# Interface edits in a minibinder against a bacterial chorismate mutase domain

The target is a bacterial chorismate mutase domain-containing protein.

Target sequence: MMLSTLRDQIDRINRELVGLLGKRLEIAREIARLKKEHRLPILDSERESAIFEEIKCLAIEHQLSSPIVEEIFQIVLDYTKIEMGAI

Starting binder sequence: SRAERRRRRRAALLFLPLAERRLTRAFRRFGREEDPRERQEAAALFGFVLFIIAAFFSEFEASDDPENAEVRRAYRRFRRRIRARFREYFGQ

A model of the two together, with the target as the first chain:
């Protein structure tokens, strides 16, 4: 396997990752619009807990450090909560 | 819309100090790991966090809009500081 082929694979994965982050953000924005329309609170502590329980299991399944993967998703959740106006 | 763009700029500015505090705490916690392999795994995963944040700010970095200049400057200061802290705890 050539070094250039591995670099191409990393580049493809990076593009997919950015695309998934963008799509996740678009969905979060749509959820925020629906919650405002229905006068629901944007923060949902039960939903957030469920997200972290699933992420912990996924990290273990993929042999990744679950405390670190949880820190990663906390950053993602912080960004989306602030953008949704939940502060 | 103009209101939506203003809201996104404000959100971006509010996010950066929160991210810096959280990452600094995480670097200190996981940079104390004595096992070199575990420290290297932490460094790799937190390098990925910096990639994620760069993706969040990519639209502001690509923009010529002068209204985005404050966000671009704030992100560049954040990036410089957080990279220095990353090297402090995981570097060399």
């Amino acid at each position: 396997m050539m070094l250039s082929t591995l670099r191409d694979q990393i580049d493809r994965i990076n593009r997919e990752l950015v695309g998934l982050l963008g799509k996740r953000l678009e969905i979060a924005r749509e959820i925020a619009r629906l919650k405002k329309e229905h006068r629901l609170p944007i923060l949902d502590s039960e939903r957030e807990s469920a997200i972290f329980e699933e992420i912990k299991c996924l990290a273990i399944e993929h042999q990744l450090s679950s405390p670190i993967v949880e820190e990663i998703f906390q950053i993602v959740l912080d960004y989306t909560k602030i953008e949704m106006g939940a502060i | 819309s103009r209101a939506e763009r203003r809201r996104r700029r404000r959100a971006a500015l509010l996010f950066l100090p929160l991210a810096e505090r959280r990452l600094t705490r995480a670097f200190r916690r996981f940079g104390r790991e004595e096992d070199p392999r575990e420290r290297q795994e932490a460094a790799a995963l937190f390098g990925f966090v910096l990639f994620i944040i760069a993706a969040f700010f990519s639209e502001f970095e690509a923009s010529d809009d002068p209204e985005n200049a404050e966000v671009r400057r704030a992100y560049r200061r954040f990036r410089r500081r957080i990279r220095a802290r990353f090297r402090e705890y995981f570097g060399q």

All structures and changes in binding described here are computational predictions, and none has been checked by experiment.

## 1. Glu4 to Ala, Arg22 to Ile and Phe56 to Tyr

Changing the binder's Glu4 to Ala, Arg22 to Ile and Phe56 to Tyr is predicted to impair binding severely. In the starting design, Arg22 on the first helix forms a salt bridge with target Asp78 and lies against target Ile75. Phe56 on the second helix meets target Val76 and Tyr79, while Glu4 only grazes target Arg33. The variant cannot be placed reliably on the target, so losing the salt bridge is only one plausible cause. The starting design remains the running best.

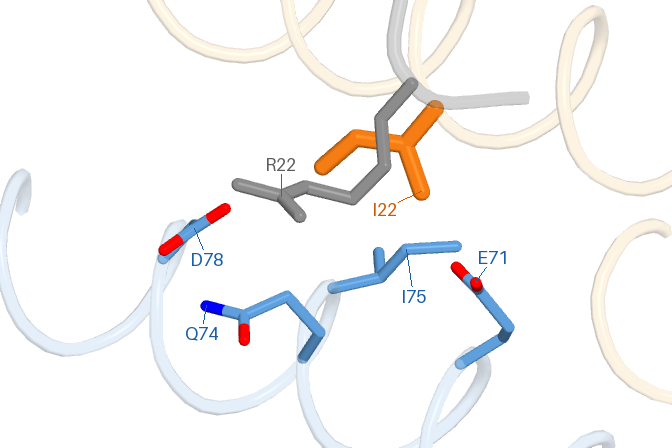
Binder Arg22 (gray) to Ile (orange), with target Glu71, Gln74, Ile75 and Asp78 (blue). Dashes in these pictures mark polar contacts in a single prediction; the text counts only contacts that most of the models share.

## 2. Phe57 to Met and Glu59 to Pro

Together, Phe57 to Met and Glu59 to Pro are predicted to improve binding. Phe57, on the second helix, hardly reaches target Tyr79, whereas methionine settles against it, perhaps because its flexible chain adapts better to the ring. Binder position 59 has no persistent contact before or after, and the effects of the two edits cannot be separated. This variant becomes the running best.

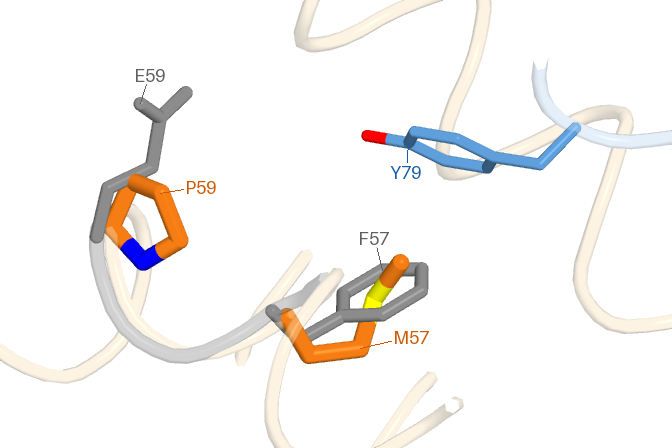
Binder Phe57 to Met and Glu59 to Pro, with target Tyr79.

## 3. Ala11 to Leu

The single edit Ala11 to Leu is predicted to impair binding greatly. On the first helix, alanine fits against target Ile82 and Glu83, of which leucine keeps only Ile82. Nearby, binder Arg8 loses target Arg29, and binder Leu14 loses target Ile82. The larger side chain probably pushes this closely fitted stretch of helix away, and it is not kept.

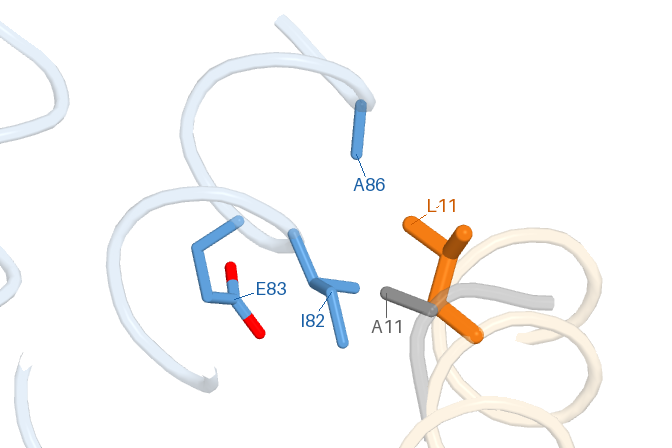
Binder Ala11 to Leu, with target Ile82, Glu83 and Ala86.

## 4. Phe51 to His

A variant carrying Phe51 to His is predicted to impair binding. From the second helix, Phe51 covers target Asn14, Leu17 and Val18, while histidine makes no lasting contact. Its smaller, more polar ring seems poorly matched to this largely hydrophobic patch. The running best keeps Phe51.

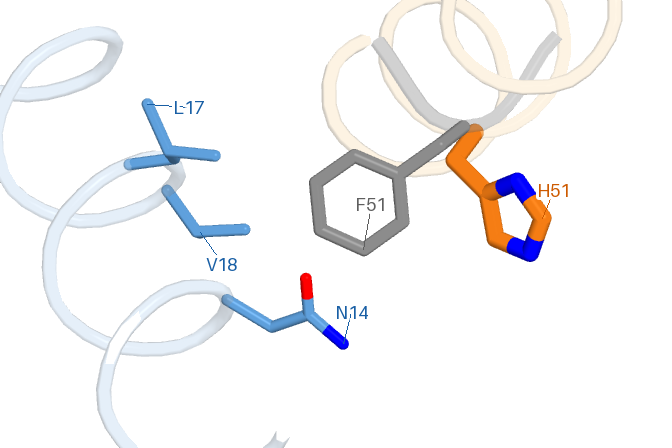
Binder Phe51 to His, with target Asn14, Leu17 and Val18.

## 5. Ile52 to Thr

Ile52 to Thr is predicted to leave binding about the same. Isoleucine touches target Leu21 and Val76, and threonine retains Leu21. Being branched like isoleucine, threonine may preserve enough of the fit despite its hydroxyl group. The edit is not carried forward.

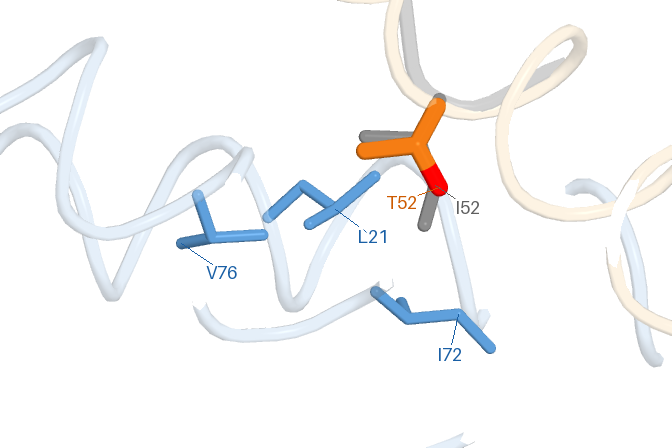
Binder Ile52 to Thr, with target Leu21, Ile72 and Val76.

## 6. Ala11 to Leu, Ala42 to Lys and Leu45 to Lys

Combining Ala11 to Leu, Ala42 to Lys and Leu45 to Lys is predicted to impair binding sharply. Beforehand, binder Leu45 rests on target Ile68 and Ala42 brushes it; afterwards, no dependable model of the complex emerges. Lysines beside a hydrophobic surface are plausibly costly, but Leu11 already causes a large predicted loss alone, so their share is unknown. The running best stands.

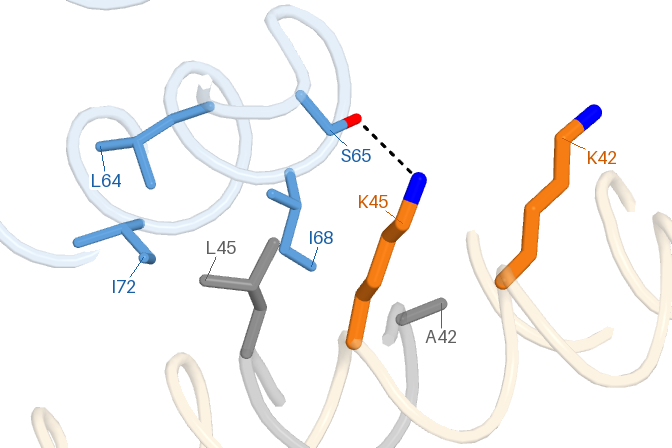
Binder Leu45 to Lys and Ala42 to Lys, with target Leu64, Ser65, Ile68 and Ile72.

## 7. Val49 to Ala

The edit Val49 to Ala is predicted to improve binding. Valine on the second helix sits against target Ile72, whereas alanine only skims Ile72 and Ile75. On the first helix, however, binder Arg22 gains a salt bridge with target Glu71, and binder Leu23 reaches target Ile75. Removing bulk may let the neighboring helix seat more closely. Ala49 joins the running best.

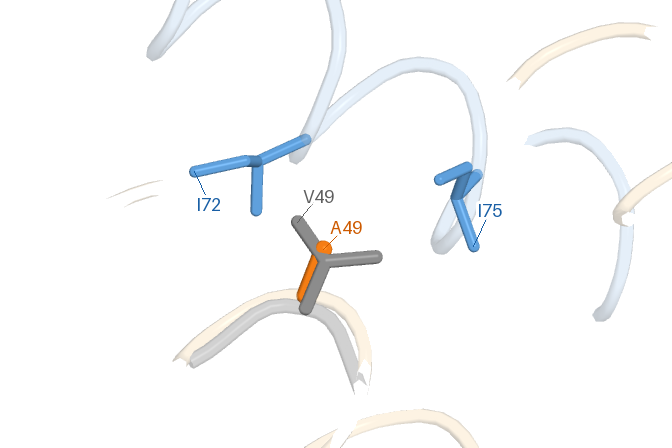
Binder Val49 to Ala, with target Ile72 and Ile75.

## 8. Leu18 to Val

With Leu18 to Val, predicted binding is essentially unchanged. Both side chains contact target Asp78 from the first helix, and valine also meets target Ile82. The added hydrophobic contact brings no evident benefit, and the running best retains leucine.

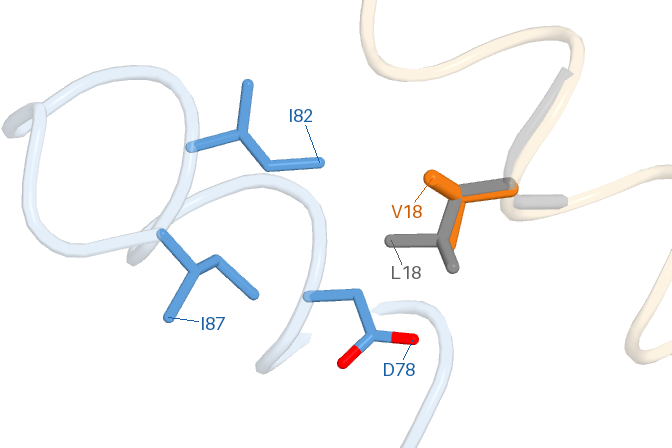
Binder Leu18 to Val, with target Asp78, Ile82 and Ile87.

## 9. Ala26 to Lys

Changing Ala26 to Lys is predicted to impair binding. Lysine keeps alanine's contact with target Glu71 and adds a salt bridge to it. Along the same helix, though, binder Arg22 loses target Gln74 and Ile75, and binder Phe30 loses target Pro67. The new charge pair apparently fails to repay the disturbed packing, and the edit is dropped.

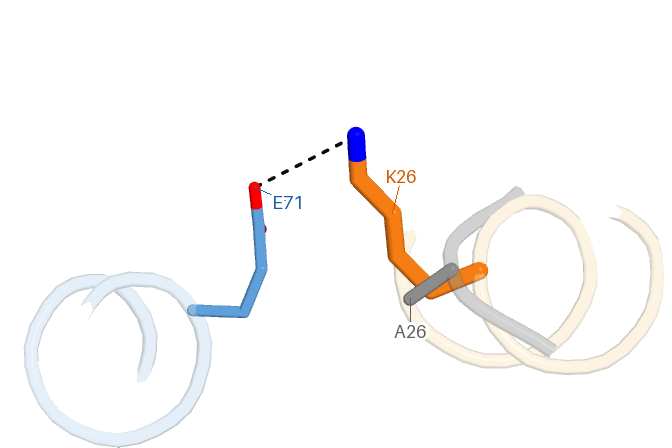
Binder Ala26 to Lys, with target Glu71.

## 10. Arg8 to His and Phe46 to Met

Little change in binding is predicted for Arg8 to His with Phe46 to Met. Histidine removes a positive charge from beside target Arg29 and hydrogen-bonds to target Arg29 and Glu83. Methionine, meanwhile, only grazes target Ile68, which Phe46 contacts fully. A gain and a loss may cancel, or both may be small. Neither edit is kept.

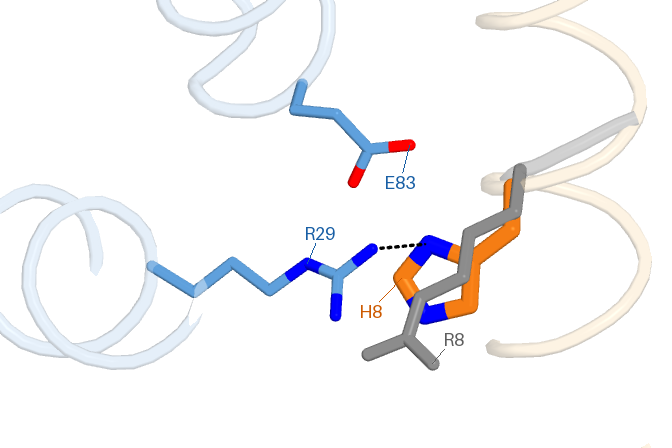
Binder Arg8 to His, with target Arg29 and Glu83.

## 11. Leu18 to Val, Phe30 to Tyr and Phe48 to Leu

Jointly, Leu18 to Val, Phe30 to Tyr and Phe48 to Leu are predicted to improve binding. Binder position 18 trades target Asp78 for Ile82, a more natural partner for an aliphatic side chain. Tyr30 keeps target Ile68 but loses Pro67, and Leu48 merely brushes target Leu17, where phenylalanine meets both Leu17 and Ile72. These contacts do not explain the gain, and Val18 alone is neutral in variant 8. All three edits enter the running best.

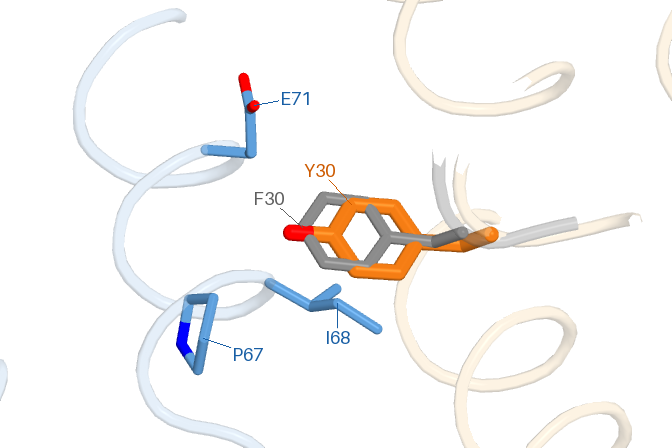
Binder Phe30 to Tyr, with target Pro67, Ile68 and Glu71.

## 12. Arg22 to Lys and Phe46 to Val

Pairing Arg22 to Lys with Phe46 to Val is predicted to impair binding strongly. Arginine bridges target Glu71 and Asp78, whereas lysine pairs only with Asp78, suggesting that the reach and breadth of the guanidinium group matter as well as its charge. Val46 loses the phenylalanine's contact with target Ile68, and binder Tyr30 also leaves that residue. Either edit could be responsible, and both are discarded.

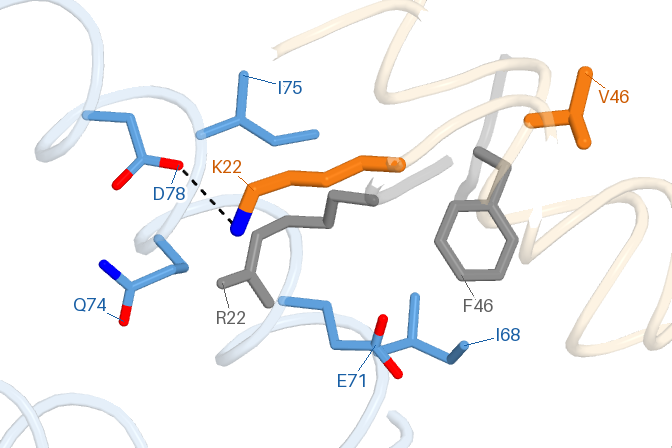
Binder Arg22 to Lys and Phe46 to Val, with target Ile68, Glu71, Ile75 and Asp78.

## 13. Glu33 to Asp

Predicted binding holds steady with Glu33 to Asp. This binder residue lies in a loop and has no sustained target contact in either form, which probably explains why shortening it matters little. The running best is unchanged.

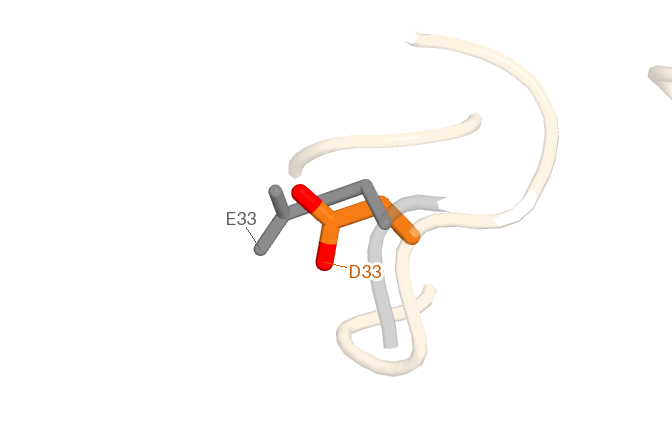
Binder Glu33 to Asp, with no target residue near enough to show.

## 14. Leu23 to Glu, Ala26 to Leu and Glu41 to Ser

The edits Leu23 to Glu, Ala26 to Leu and Glu41 to Ser are predicted to impair binding greatly. Glu23 largely gives up leucine's contact with target Ile75, and Ser41 loses the glutamate's hydrogen bond to the backbone of target Ser65. Leu26 gains contact with target Glu71, but binder Phe46 parts from target Ile68. A charge beside hydrophobic Ile75 and the missing hydrogen bond are both plausible costs. The variant is set aside.

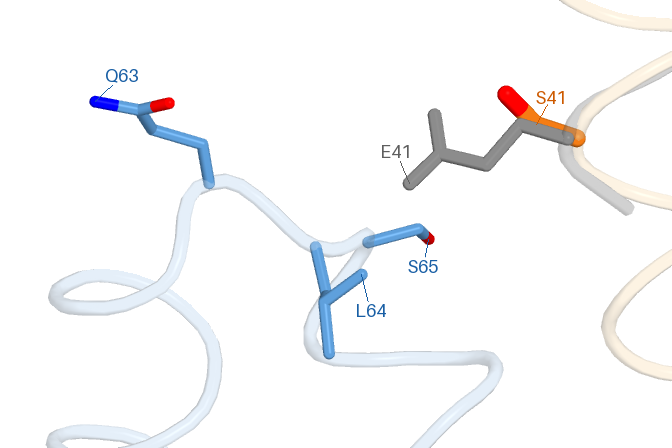
Binder Glu41 to Ser, with target Gln63, Leu64 and Ser65.

## 15. Ala11 to Arg and Phe56 to Tyr

Ala11 to Arg, made alongside Phe56 to Tyr, is predicted to impair binding. Arginine adds hydrogen bonds to the backbone of target Ile82 and Glu83, yet binder Leu14 and Val18 both lose Ile82. This resembles the crowding inferred for Leu11. Tyr56 also exchanges target Val76 for Leu21, so the cause remains open. Neither edit is retained.

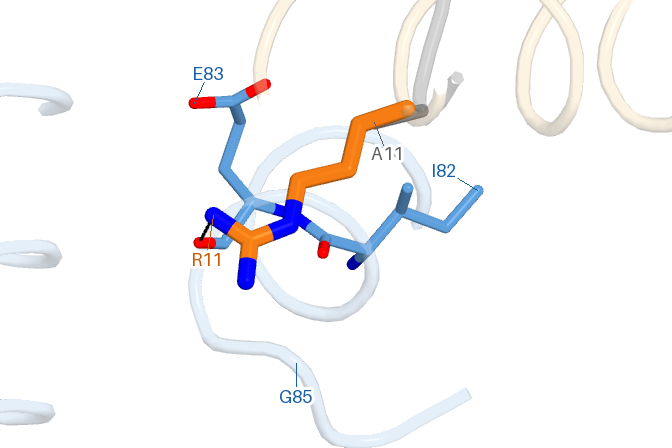
Binder Ala11 to Arg, with target Ile82, Glu83 and Gly85.

## 16. Arg22 to Ser, Glu41 to Pro and Leu48 to Pro

Taken together, Arg22 to Ser, Glu41 to Pro and Leu48 to Pro are predicted to impair binding severely. Short, neutral serine forfeits the salt bridges with target Glu71 and Asp78, and Pro41 loses the hydrogen bond to target Ser65. Pro48 does contact target Ile72, but proline lacks a backbone amide hydrogen and may distort the second helix. The running best stays as it is.

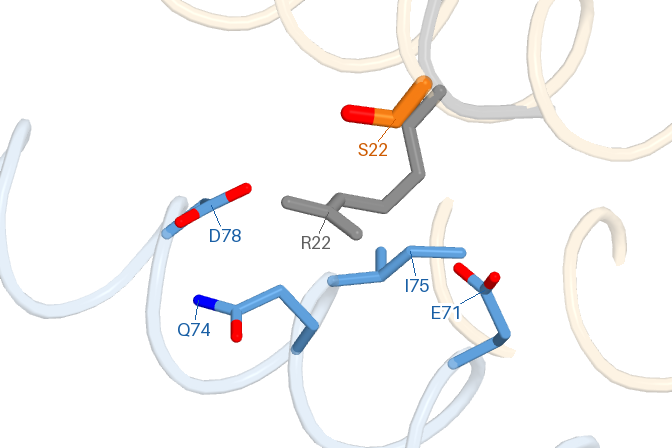
Binder Arg22 to Ser, with target Glu71, Gln74, Ile75 and Asp78.

## 17. Phe46 to Arg, Phe51 to Tyr and Phe56 to Tyr

Changing Phe46 to Arg, Phe51 to Tyr and Phe56 to Tyr is predicted to impair binding heavily. Arg46 loses target Ile68. Tyr51 keeps target Leu17 and Val18 and hydrogen-bonds to the backbone of Asn14, while Tyr56 swaps target Val76 for Leu25. Each edit adds polarity against mostly hydrophobic surface, which may account for the result, though none is isolated. All three are dropped.

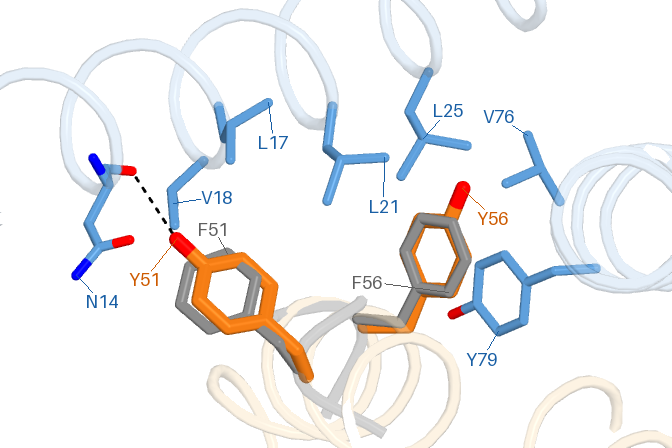
Binder Phe51 to Tyr and Phe56 to Tyr, with target Asn14, Leu17, Val18, Leu25, Val76 and Tyr79.

## 18. Arg8 to Ile, Glu41 to Arg and Leu45 to Ile

The combination of Arg8 to Ile, Glu41 to Arg and Leu45 to Ile is predicted to impair binding sharply. Ile8 removes the like charge near target Arg29 but also the contact with it, and Arg41 loses the backbone hydrogen bond to target Ser65. Ile45 preserves leucine's contacts with target Ile68 and Ile72, making the other edits likelier causes. The variant is not adopted.

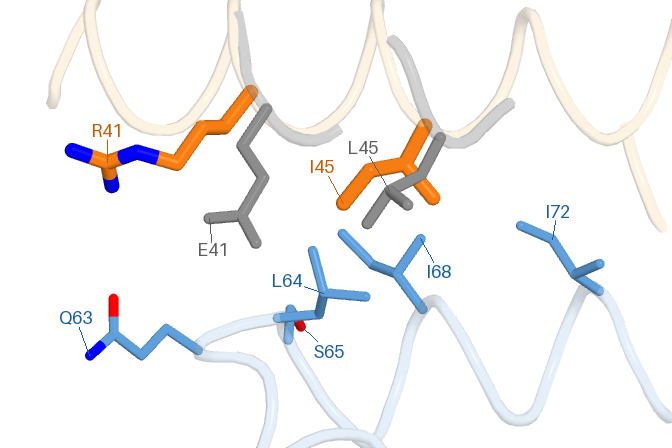
Binder Leu45 to Ile and Glu41 to Arg, with target Ser65, Ile68 and Ile72.

## The final design and what the predictions favor

The best design overall is variant 11, which carries Leu18 to Val, Phe30 to Tyr, Phe48 to Leu, Val49 to Ala, Phe57 to Met and Glu59 to Pro. Its interface is modelled with confidence, and these edits are predicted to improve binding greatly over the start.

Final binder sequence: SRAERRRRRRAALLFLPVAERRLTRAFRRYGREEDPRERQEAAALFGLALFIIAAFMSPFEASDDPENAEVRRAYRRFRRRIRARFREYFGQ

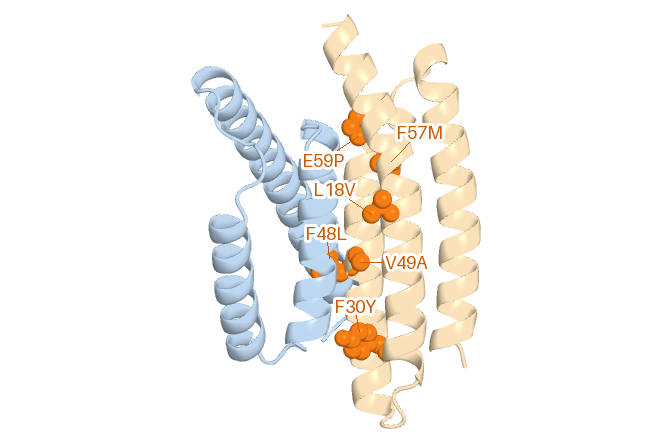
The final complex, with the target in pale blue, the binder in pale orange and side chains that differ from the start as orange spheres.

The predictions favor two helices that present a mostly hydrophobic face. On the first, binder Leu14, Phe15, Val18 and Leu23 together cover target Ile75, Tyr79 and Ile82, and binder Tyr30 meets target Ile68. On the second, binder Leu45 and Phe46 also meet Ile68, Phe51 covers target Leu17 and Val18, and Phe56 lies against target Val76 and Tyr79. Phenylalanine is preferred to histidine at binder position 51, whereas position 52 tolerates threonine. Small side chains matter too: alanine is favored over leucine at position 11 and over valine at position 49.

The favored polar anchors are binder Arg22, which spans target Glu71 and Asp78, and binder Glu41, which bonds to the backbone of target Ser65. Every variant replacing either fares much worse, although always with other edits present, and the same caveat applies to the poor showing of Tyr56. The predictions argue against shortening these anchors, placing charges on the hydrophobic face, or adding a long side chain whose new salt bridge or hydrogen bond comes at the expense of its neighbors' packing.